# Side-chain swaps in a minibinder against a Bacteroidota cadherin domain-containing protein

The target was a cadherin domain-containing protein from Bacteroidota, and the sequence used may represent just one of its domains.

Target sequence: MSTIEDDLLPGIDIEPEIELLSVSASQVMAYEDPLVFKIKYLDGDGDLGTEDPDDYTIELVDQRDPGLLIFLYHLSPRAPLNASIAIQGELDIVLDHTILLNAANNAETTTFTLRIRDRAGHWSNTAESGVVTVVE

Starting minibinder, 73 residues: MKRFRKIIDLKDIELMKEFYKKAYLLKQRRKNGELDATIRFKPRKGYYEIIVEDENGTLTDEDLLGAELIEYQ

Here is the predicted structure of the unmutated complex.
């Protein structure tokens, strides 16, 4: 009982949490218009972000093909590396292009999911966008 | 396992379109069980760095518009 209860302690959450605050548009032209995803993050021990720019800890997935359309981003440290403090903040995640996955379509719809990972390897909850329409 | 790297400038829309046509064909092959490969897009300033990992090593650079083979095991 007591060891399990450590995972339930209020006010300390060693896993990051995110909330999708906005998406810049609900309709975009394929290959031309970007989408900007604004997220809020909470991390109870402040271990978000890495110094190595090749260590990708943000994942954006286009749900039309979640095994194929995966976009990875680097996040710089949000707090000093040797600190264990609660942090929160906002991030803009930019997808510069969207696509028509099937070239025969004049329009397609999708949603996007986002999650982030801390330095300990813990993934956040998954945040999901509303429907985005991609047009030719 | 093979790992390929392709760089596509965001302003090169025609190459980007051709790459996504290849990605669509890979999706169909993966759906049919003919391929075990992943594509990851790494947005950079002004370009996408695209990493393709092919577990069974059946893809060629021609399948990927001349992508650079960066690892082969």
């Amino acid at each position: 009982m007591s060891t399990i209860e450590d995972d339930l302690l209020p006010g300390i959450d060693i896993e990051p949490e995110i909330e999708l605050l906005s998406v810049s548009a609900s309709q975009v032209m394929a290959y031309e218009d970007p989408l900007v995803f604004k997220i809020k993050y909470l991390d109870g021990d402040g271990d978000l972000g890495t110094e190595d720019p090749d260590d990708y800890t943000i994942e954006l997935v286009d749900q039309r093909d979640p095994g194929l359309l995966i976009f990875l981003y680097h996040l710089s440290p949000r707090a000093p590396l040797n600190a264990s403090i609660a942090i929160q903040g906002e991030l803009d995640i930019v997808l510069d292009h969207t696509i028509l996955l099937n070239a025969a379509n004049n329009a397609e719809t999708t949603t996007f999911t986002l999650r982030i990972r801390d330095r300990a390897g813990h993934w956040s909850n998954t945040a999901e966008s509303g429907v985005v329409t991609v047009v030719e | 396992m093979k790992r390929f790297r392709k760089i596509i400038d965001l302003k090169d829309i025609e190459l980007m379109k051709e790459f996504y046509k290849k990605a669509y064909l890979l999706k169909q092959r993966r759906k049919n069980g003919e391929l075990d490969a992943t594509i990851r897009f790494k947005p950079r300033k002004g370009y996408y760095e695209i990493i393709v990992e092919d577990e069974n090593g059946t893809l060629t650079d021609e399948d990927l518009l001349g992508a650079e083979l960066i690892e082969y095991q």

The target's site centred on a strand running from I70 to Y73, surrounded by loops bearing Y31, Y56, R64 to L69 and D96 to N102. Strand 2 of the binder paired with that strand, helix 1 lay against the loops, and strand 3 contributed a tyrosine. All structures and binding outcomes here are computed predictions, with no affinity measurements behind them. At each step, a script made swaps in the best design so far.

## The strand pairing and its neighbours

Step 1 combined A to F at position 23, in helix 1, with F to K at position 41, in strand 2. The alanine had grazed target L68, while F41 had rested against target L69 and F71 and formed backbone hydrogen bonds with I70 and L72. Predicted binding was greatly reduced. F23 found no steady partner, and K41 only brushed target D96. Losing the ring and its strand pairing was a likely cause, though neither swap was tested alone.

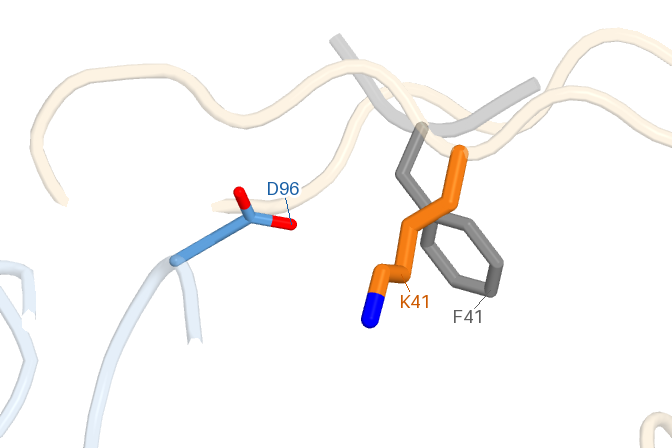
F to K at position 41 near target D96, with the old binder laid onto the new pose, the old side chain in gray, the new in orange and the target in blue. In every panel, a dashed line is a polar contact in that particular model; the description keeps to bonds found in a majority of the models.

Step 2 swapped P to Q at position 43, where strand 2 had touched target F71 and Y73. The modelled interface deteriorated sharply. Glutamine kept Y73 and hydrogen-bonded to target L72, V94 and D96, but left F71, and binder Y48 lost its bond to the backbone of target H97. The added polar bonds apparently could not replace proline's compact fit.

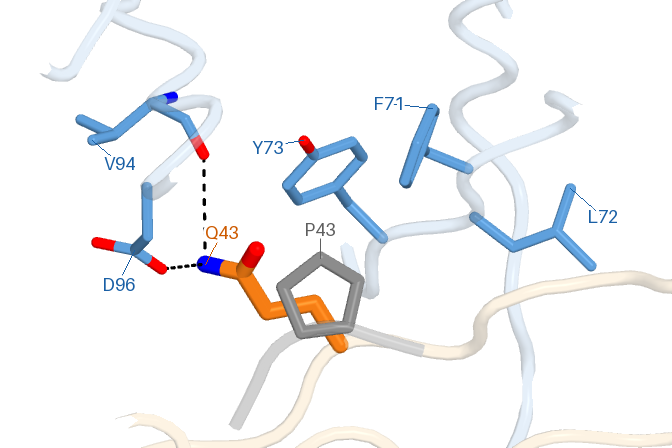
P to Q at position 43, with target F71, L72, Y73, V94 and D96.

In strand 3, step 3 paired Y to D at position 48 with E to G at position 49. The tyrosine had contacted target F71 and the H97 backbone, while the glutamate had just reached target Y56. The pair was predicted to be severely damaging, and the binder could not be placed reliably. Removing the ring, loosening the strand with glycine, or both could have been responsible.

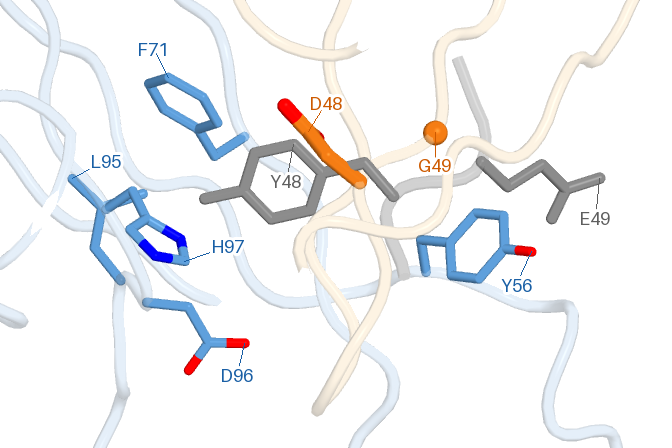
Y to D at position 48 and E to G at position 49, with target Y56, F71, L95, D96 and H97.

Step 4 swapped P to L at position 43, again replacing the proline beside target F71 and Y73. Predicted binding fell steeply, and no dependable binding arrangement emerged. Since polar and hydrophobic replacements had both fared badly, proline's small size or backbone constraint probably mattered.

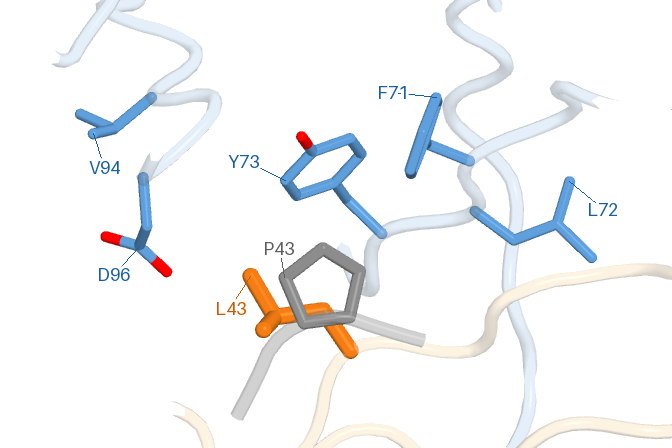
P to L at position 43, with target F71, L72, Y73, V94 and D96.

## The loops around the target strand

Step 5 swapped K to R at position 17, where helix 1 had leaned on target Y31. Although the charge was conserved, the swap was predicted to be highly damaging. The binder's placement became uncertain, leaving no contacts to explain why.

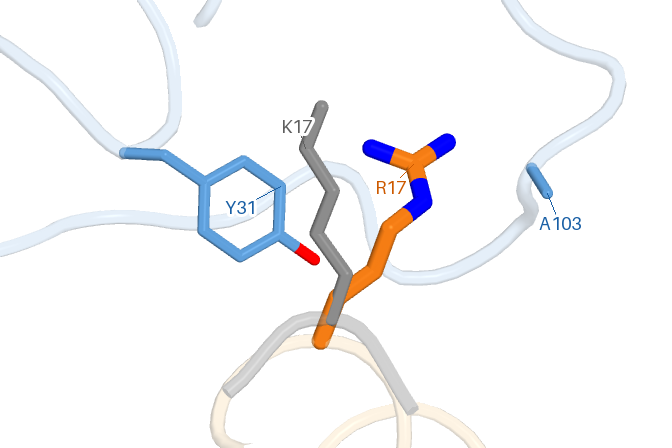
K to R at position 17, with the variant laid onto the earlier design's pose near target Y31 and A103.

In step 6, the swap was R to N at position 44 of strand 2. The arginine had formed a salt bridge with target D54 and a hydrogen bond with target Y56. Predicted binding was reduced. Asparagine only skimmed target D96, probably being too short for the old partners, and a new salt bridge from binder K42 to target D54 did not appear to compensate.

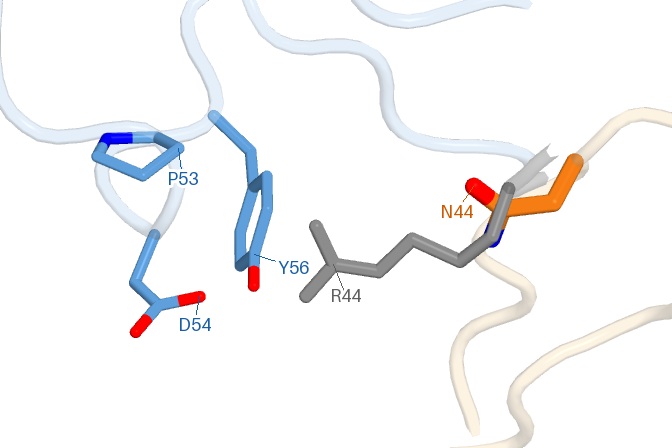
R to N at position 44, with target P53, D54 and Y56.

Step 7 swapped I to Y at position 13, another helix 1 contact with target Y31. The modelled interface deteriorated badly, and no trustworthy complex remained. The larger ring may not have fitted the space that isoleucine occupied.

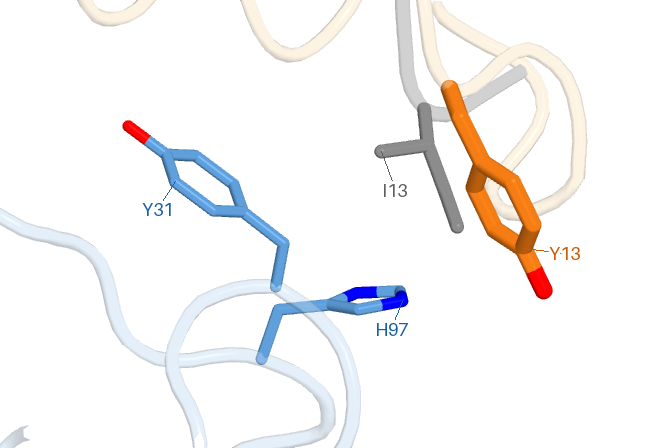
I to Y at position 13, with target Y31 and H97.

Step 8 brought together L to F at position 10 and R to S at position 40. The leucine, in a binder loop, had touched target D96 and H97, and the strand 2 arginine had lain across target I70 and L72. Predicted binding was much reduced, with no reliable placement of the binder. Crowding at the loop and lost cover over the target strand were both plausible, but could not be separated.

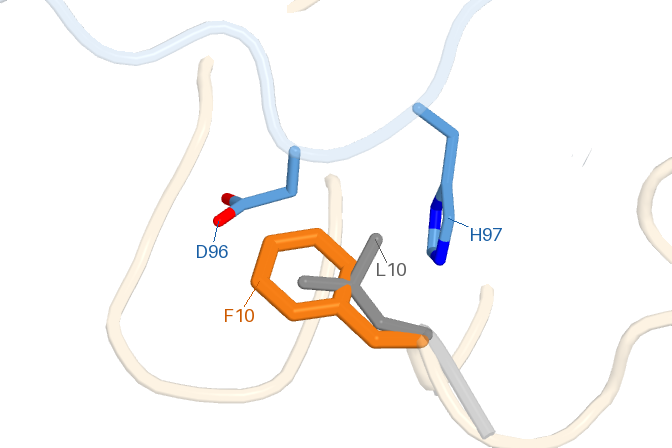
L to F at position 10, with target D96 and H97.

Step 9 swapped Y to W at position 20, where helix 1 had met target Y31 and I99. This was predicted to be strongly damaging. Tryptophan kept both partners and added target L69 and F71, while binder L10 lost touch with target H97. The bulkier ring may have shifted the helix, though the contacts did not explain so large a loss.

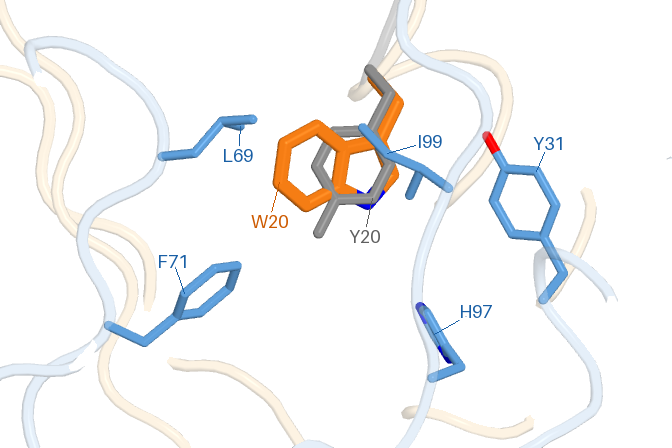
Y to W at position 20, with target Y31, L69, F71, H97 and I99.

## Target residues D65 to L72

The starting sequence was still the best design so far when step 10 swapped R to Y at position 40, over target I70 and L72. The modelled interface improved, and the swap was carried forward. Tyrosine kept the same partners, binder I39 gained a backbone hydrogen bond to target G67, and binder A23 settled against target L68, although binder Y48 lost its bond to target H97. An aromatic face probably suited the two aliphatic side chains better than arginine had.

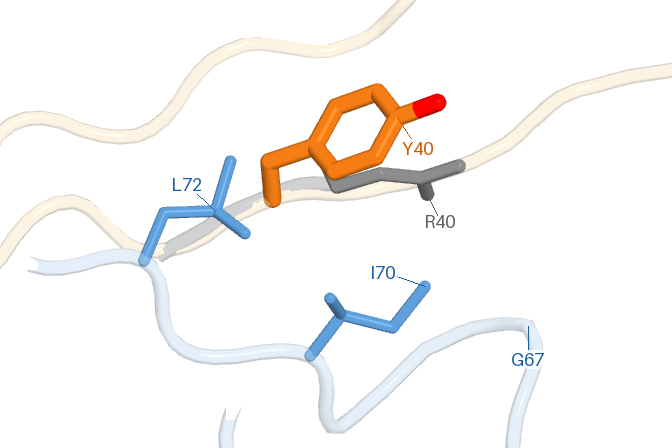
R to Y at position 40, with target G67, I70 and L72.

Step 11 swapped R to N at position 30, a helix 1 residue that had formed a salt bridge with target D65. Predicted binding was reduced. Asparagine held no lasting contact, the bond from binder I39 to target G67 disappeared, and binder M16 left target Y31. Arginine's reach and charge were likely both useful at this acidic spot.

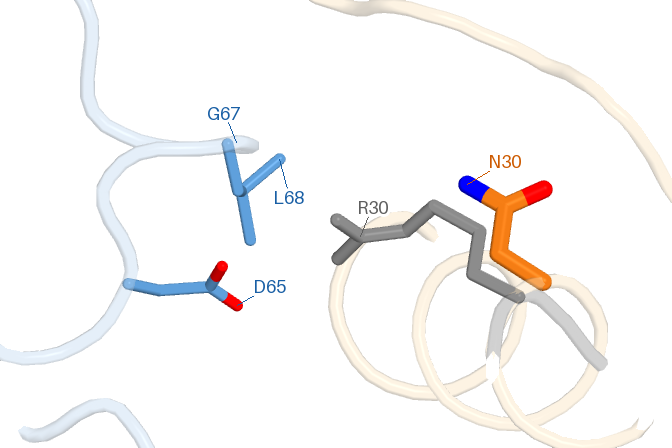
R to N at position 30, with target D65, G67 and L68.

Step 12 swapped F to W at position 41. In the best design so far, this phenylalanine touched target L68 and F71 and paired with the backbone of I70 and L72. The modelled interface deteriorated greatly. Tryptophan kept the pairing, contacted target L69, I70 and F71, and hydrogen-bonded to the L68 backbone. Those contacts did not account for the result, but the double ring may have been too large.

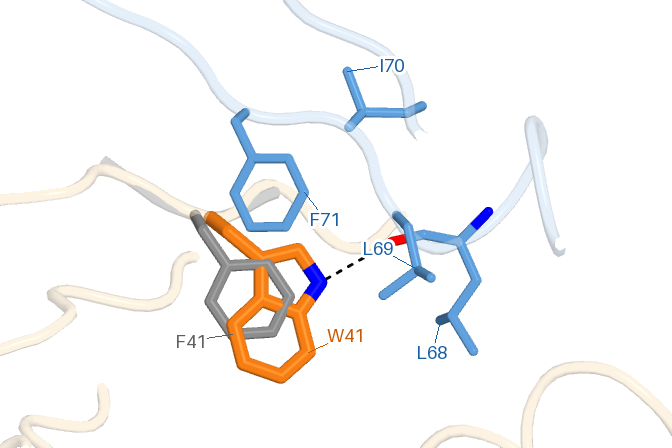
F to W at position 41, with target L68, L69, I70 and F71.

Step 13 swapped T to V at position 38, where strand 2 had made only glancing contact with target G67 and I70. The swap was predicted to be damaging. Valine had no stable partner, binder I39 lost its bond to target G67, and binder Y24 came away from target L101 and N102. As the two side chains are similar in size, threonine's hydroxyl may have helped set the local geometry.

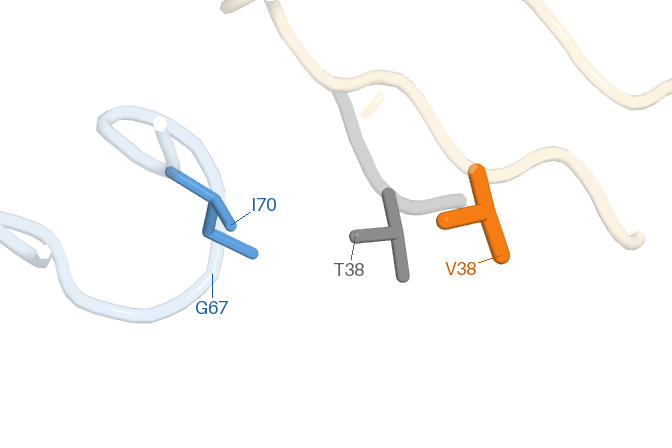
T to V at position 38, with target G67 and I70.

## The face shared by helix 1 and strand 2

Step 14 combined K to L at position 17 with A to E at position 23. These helix residues had touched target Y31 and L68, respectively. Predicted binding dropped sharply, and the complex could not be modelled with confidence. A carboxylate beside hydrophobic L68 could have been costly, but this step did not separate it from the loss of lysine.

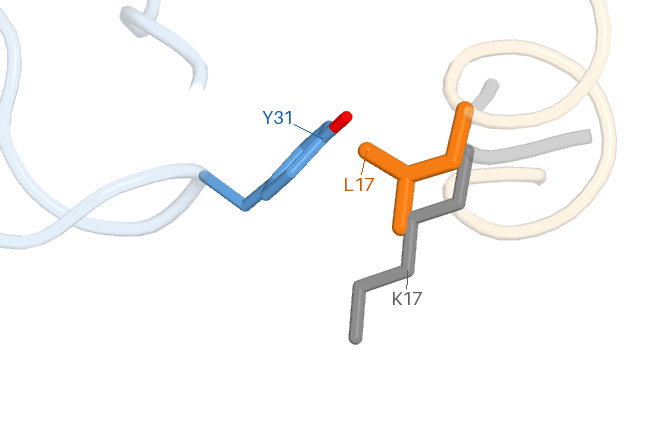
K to L at position 17, with the variant laid onto the earlier design's pose near target Y31.

Step 15 swapped F to Y at position 41, replacing the ring that lay against target L68 and F71. This was predicted to be advantageous, and Y41 joined Y40 in the best design so far. Tyrosine contacted target L69 and F71 and preserved the strand pairing. New hydrogen bonds linked binder Y20 to target H97 and binder K27 to the target R64 backbone, though binder M16 and A23 lost contacts. Tyrosine probably kept the fit of a single ring while adding a polar tip that the site could accommodate.

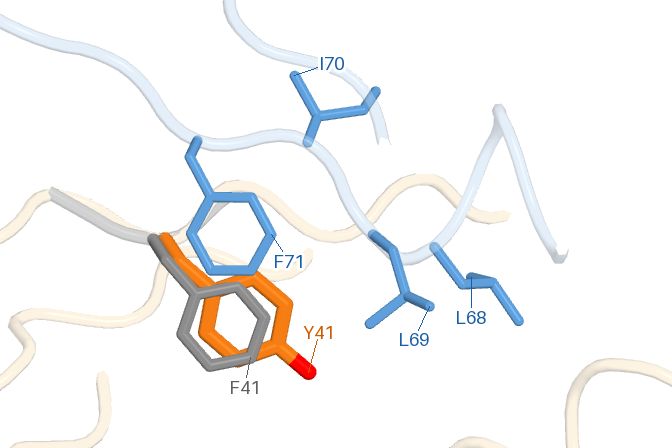
F to Y at position 41, with target L68, L69, I70 and F71.

Step 16 swapped Y to R at position 41, where the tyrosine had covered target L69 and F71. The modelled interface deteriorated severely. Arginine kept the pairing and F71 and bonded to the target L68 backbone, but left L69. Binder K42 also lost target Y56 and L72, and binder Y20 lost its bond to target H97. A flexible, charged chain seemed ill suited to this hydrophobic patch.

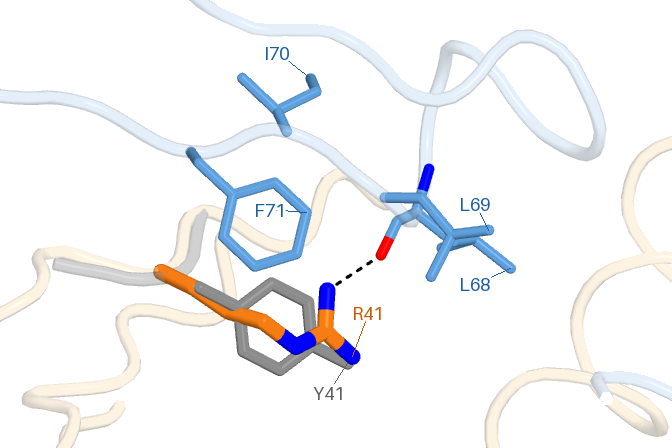
Y to R at position 41, with target L68, L69, I70 and F71.

In step 17, K to L at position 17 was made alone, replacing the lysine against target Y31. Predicted binding was reduced. Leucine still touched Y31, but binder I13 no longer did, and binder M16 lost target H97. Given the arginine result, lysine's slender, unbranched shape may have mattered more than charge or hydrophobicity alone.

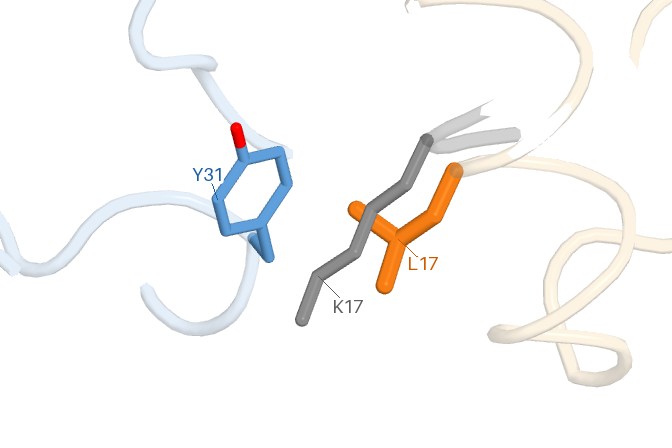
K to L at position 17, with target Y31.

Step 18 paired A to L at position 23 with R to H at position 44. The alanine had scarcely reached target L68, while the arginine had bonded to target D54 and Y56. Predicted binding was improved, and both swaps were kept. Leucine nestled against target L68 and L69, whereas histidine only grazed Y56. Hydrogen bonds appeared from binder Y24 to target N102 and from binder Y41 to the target L68 backbone. Better hydrophobic filling may have outweighed the lost salt bridge, but neither swap could be credited alone.

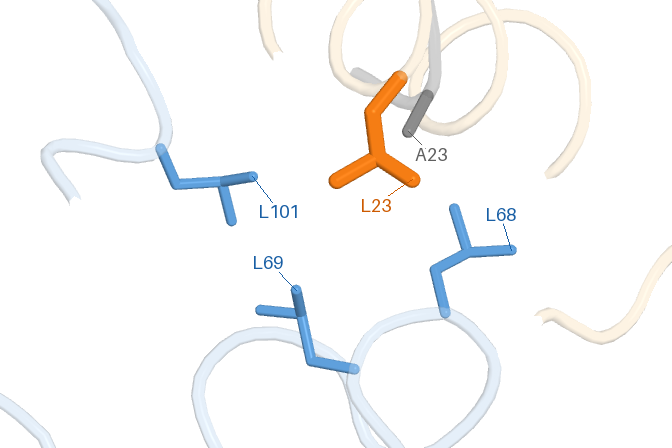
A to L at position 23, with target L68, L69 and L101.

Step 19 combined I to R at position 39 with P to K at position 43, both in strand 2. The isoleucine had touched target L68 and bonded to the G67 backbone, and the proline had rested on target Y73. Together they were predicted to be very damaging. Arginine kept the old contacts, and lysine added a backbone bond to target L72 and a salt bridge to D96. However, binder I13 and M16 left target Y31, and binder K27 lost its salt bridge with target D65. Either swap might have disturbed how the helix sat.

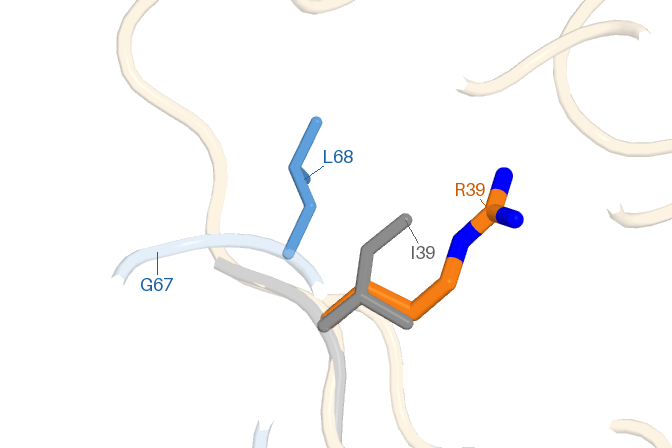
I to R at position 39, with target G67 and L68.

## The interface as a whole

The best design overall came from step 18, with predicted binding greatly improved over the start. It carried A to L at position 23, R to Y at position 40, F to Y at position 41 and R to H at position 44.

Final sequence: MKRFRKIIDLKDIELMKEFYKKLYLLKQRRKNGELDATIYYKPHKGYYEIIVEDENGTLTDEDLLGAELIEYQ

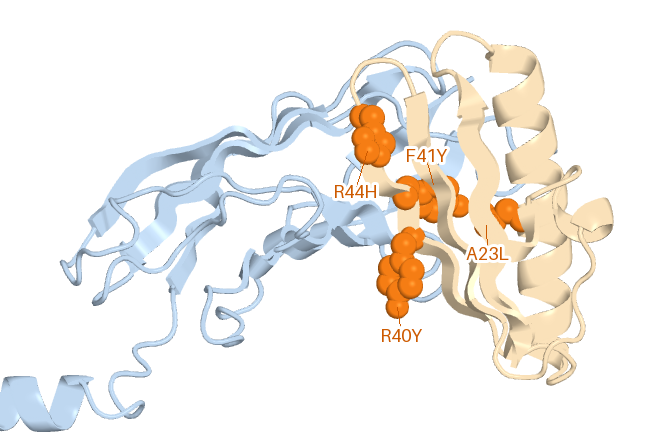
The whole final complex, with the target in pale blue, the binder in pale orange and side chains that differ from the start as orange spheres.

The predictions favored a binder strand paired with the backbone of target I70 and L72, with tyrosine at position 40 covering those side chains. Position 41 called for a single aromatic ring against target L69 and F71, preferably tyrosine. Nearby, the models preferred the binder's T38 and P43 to their replacements. Binder L10, I39 and Y48 also carried contacts, although each was changed only alongside another swap.

On helix 1, the favored design set I13, M16, K17 and Y20 around target Y31, placed Y24 against target L101 and N102, and offered the long, basic K27 and R30 to target D65. It also put an aliphatic side chain, L23, against target L68 and L69, a choice supported only in combination with binder H44.

The predictions argued against larger rings at binder positions 20 and 41, tyrosine at 13, positive charge at 41, arginine or leucine at 17, and asparagine at 30 or 44. Added contacts often came with reduced predicted binding, so the models appeared to favor side chains that fitted while leaving both helix and strand seated on the target.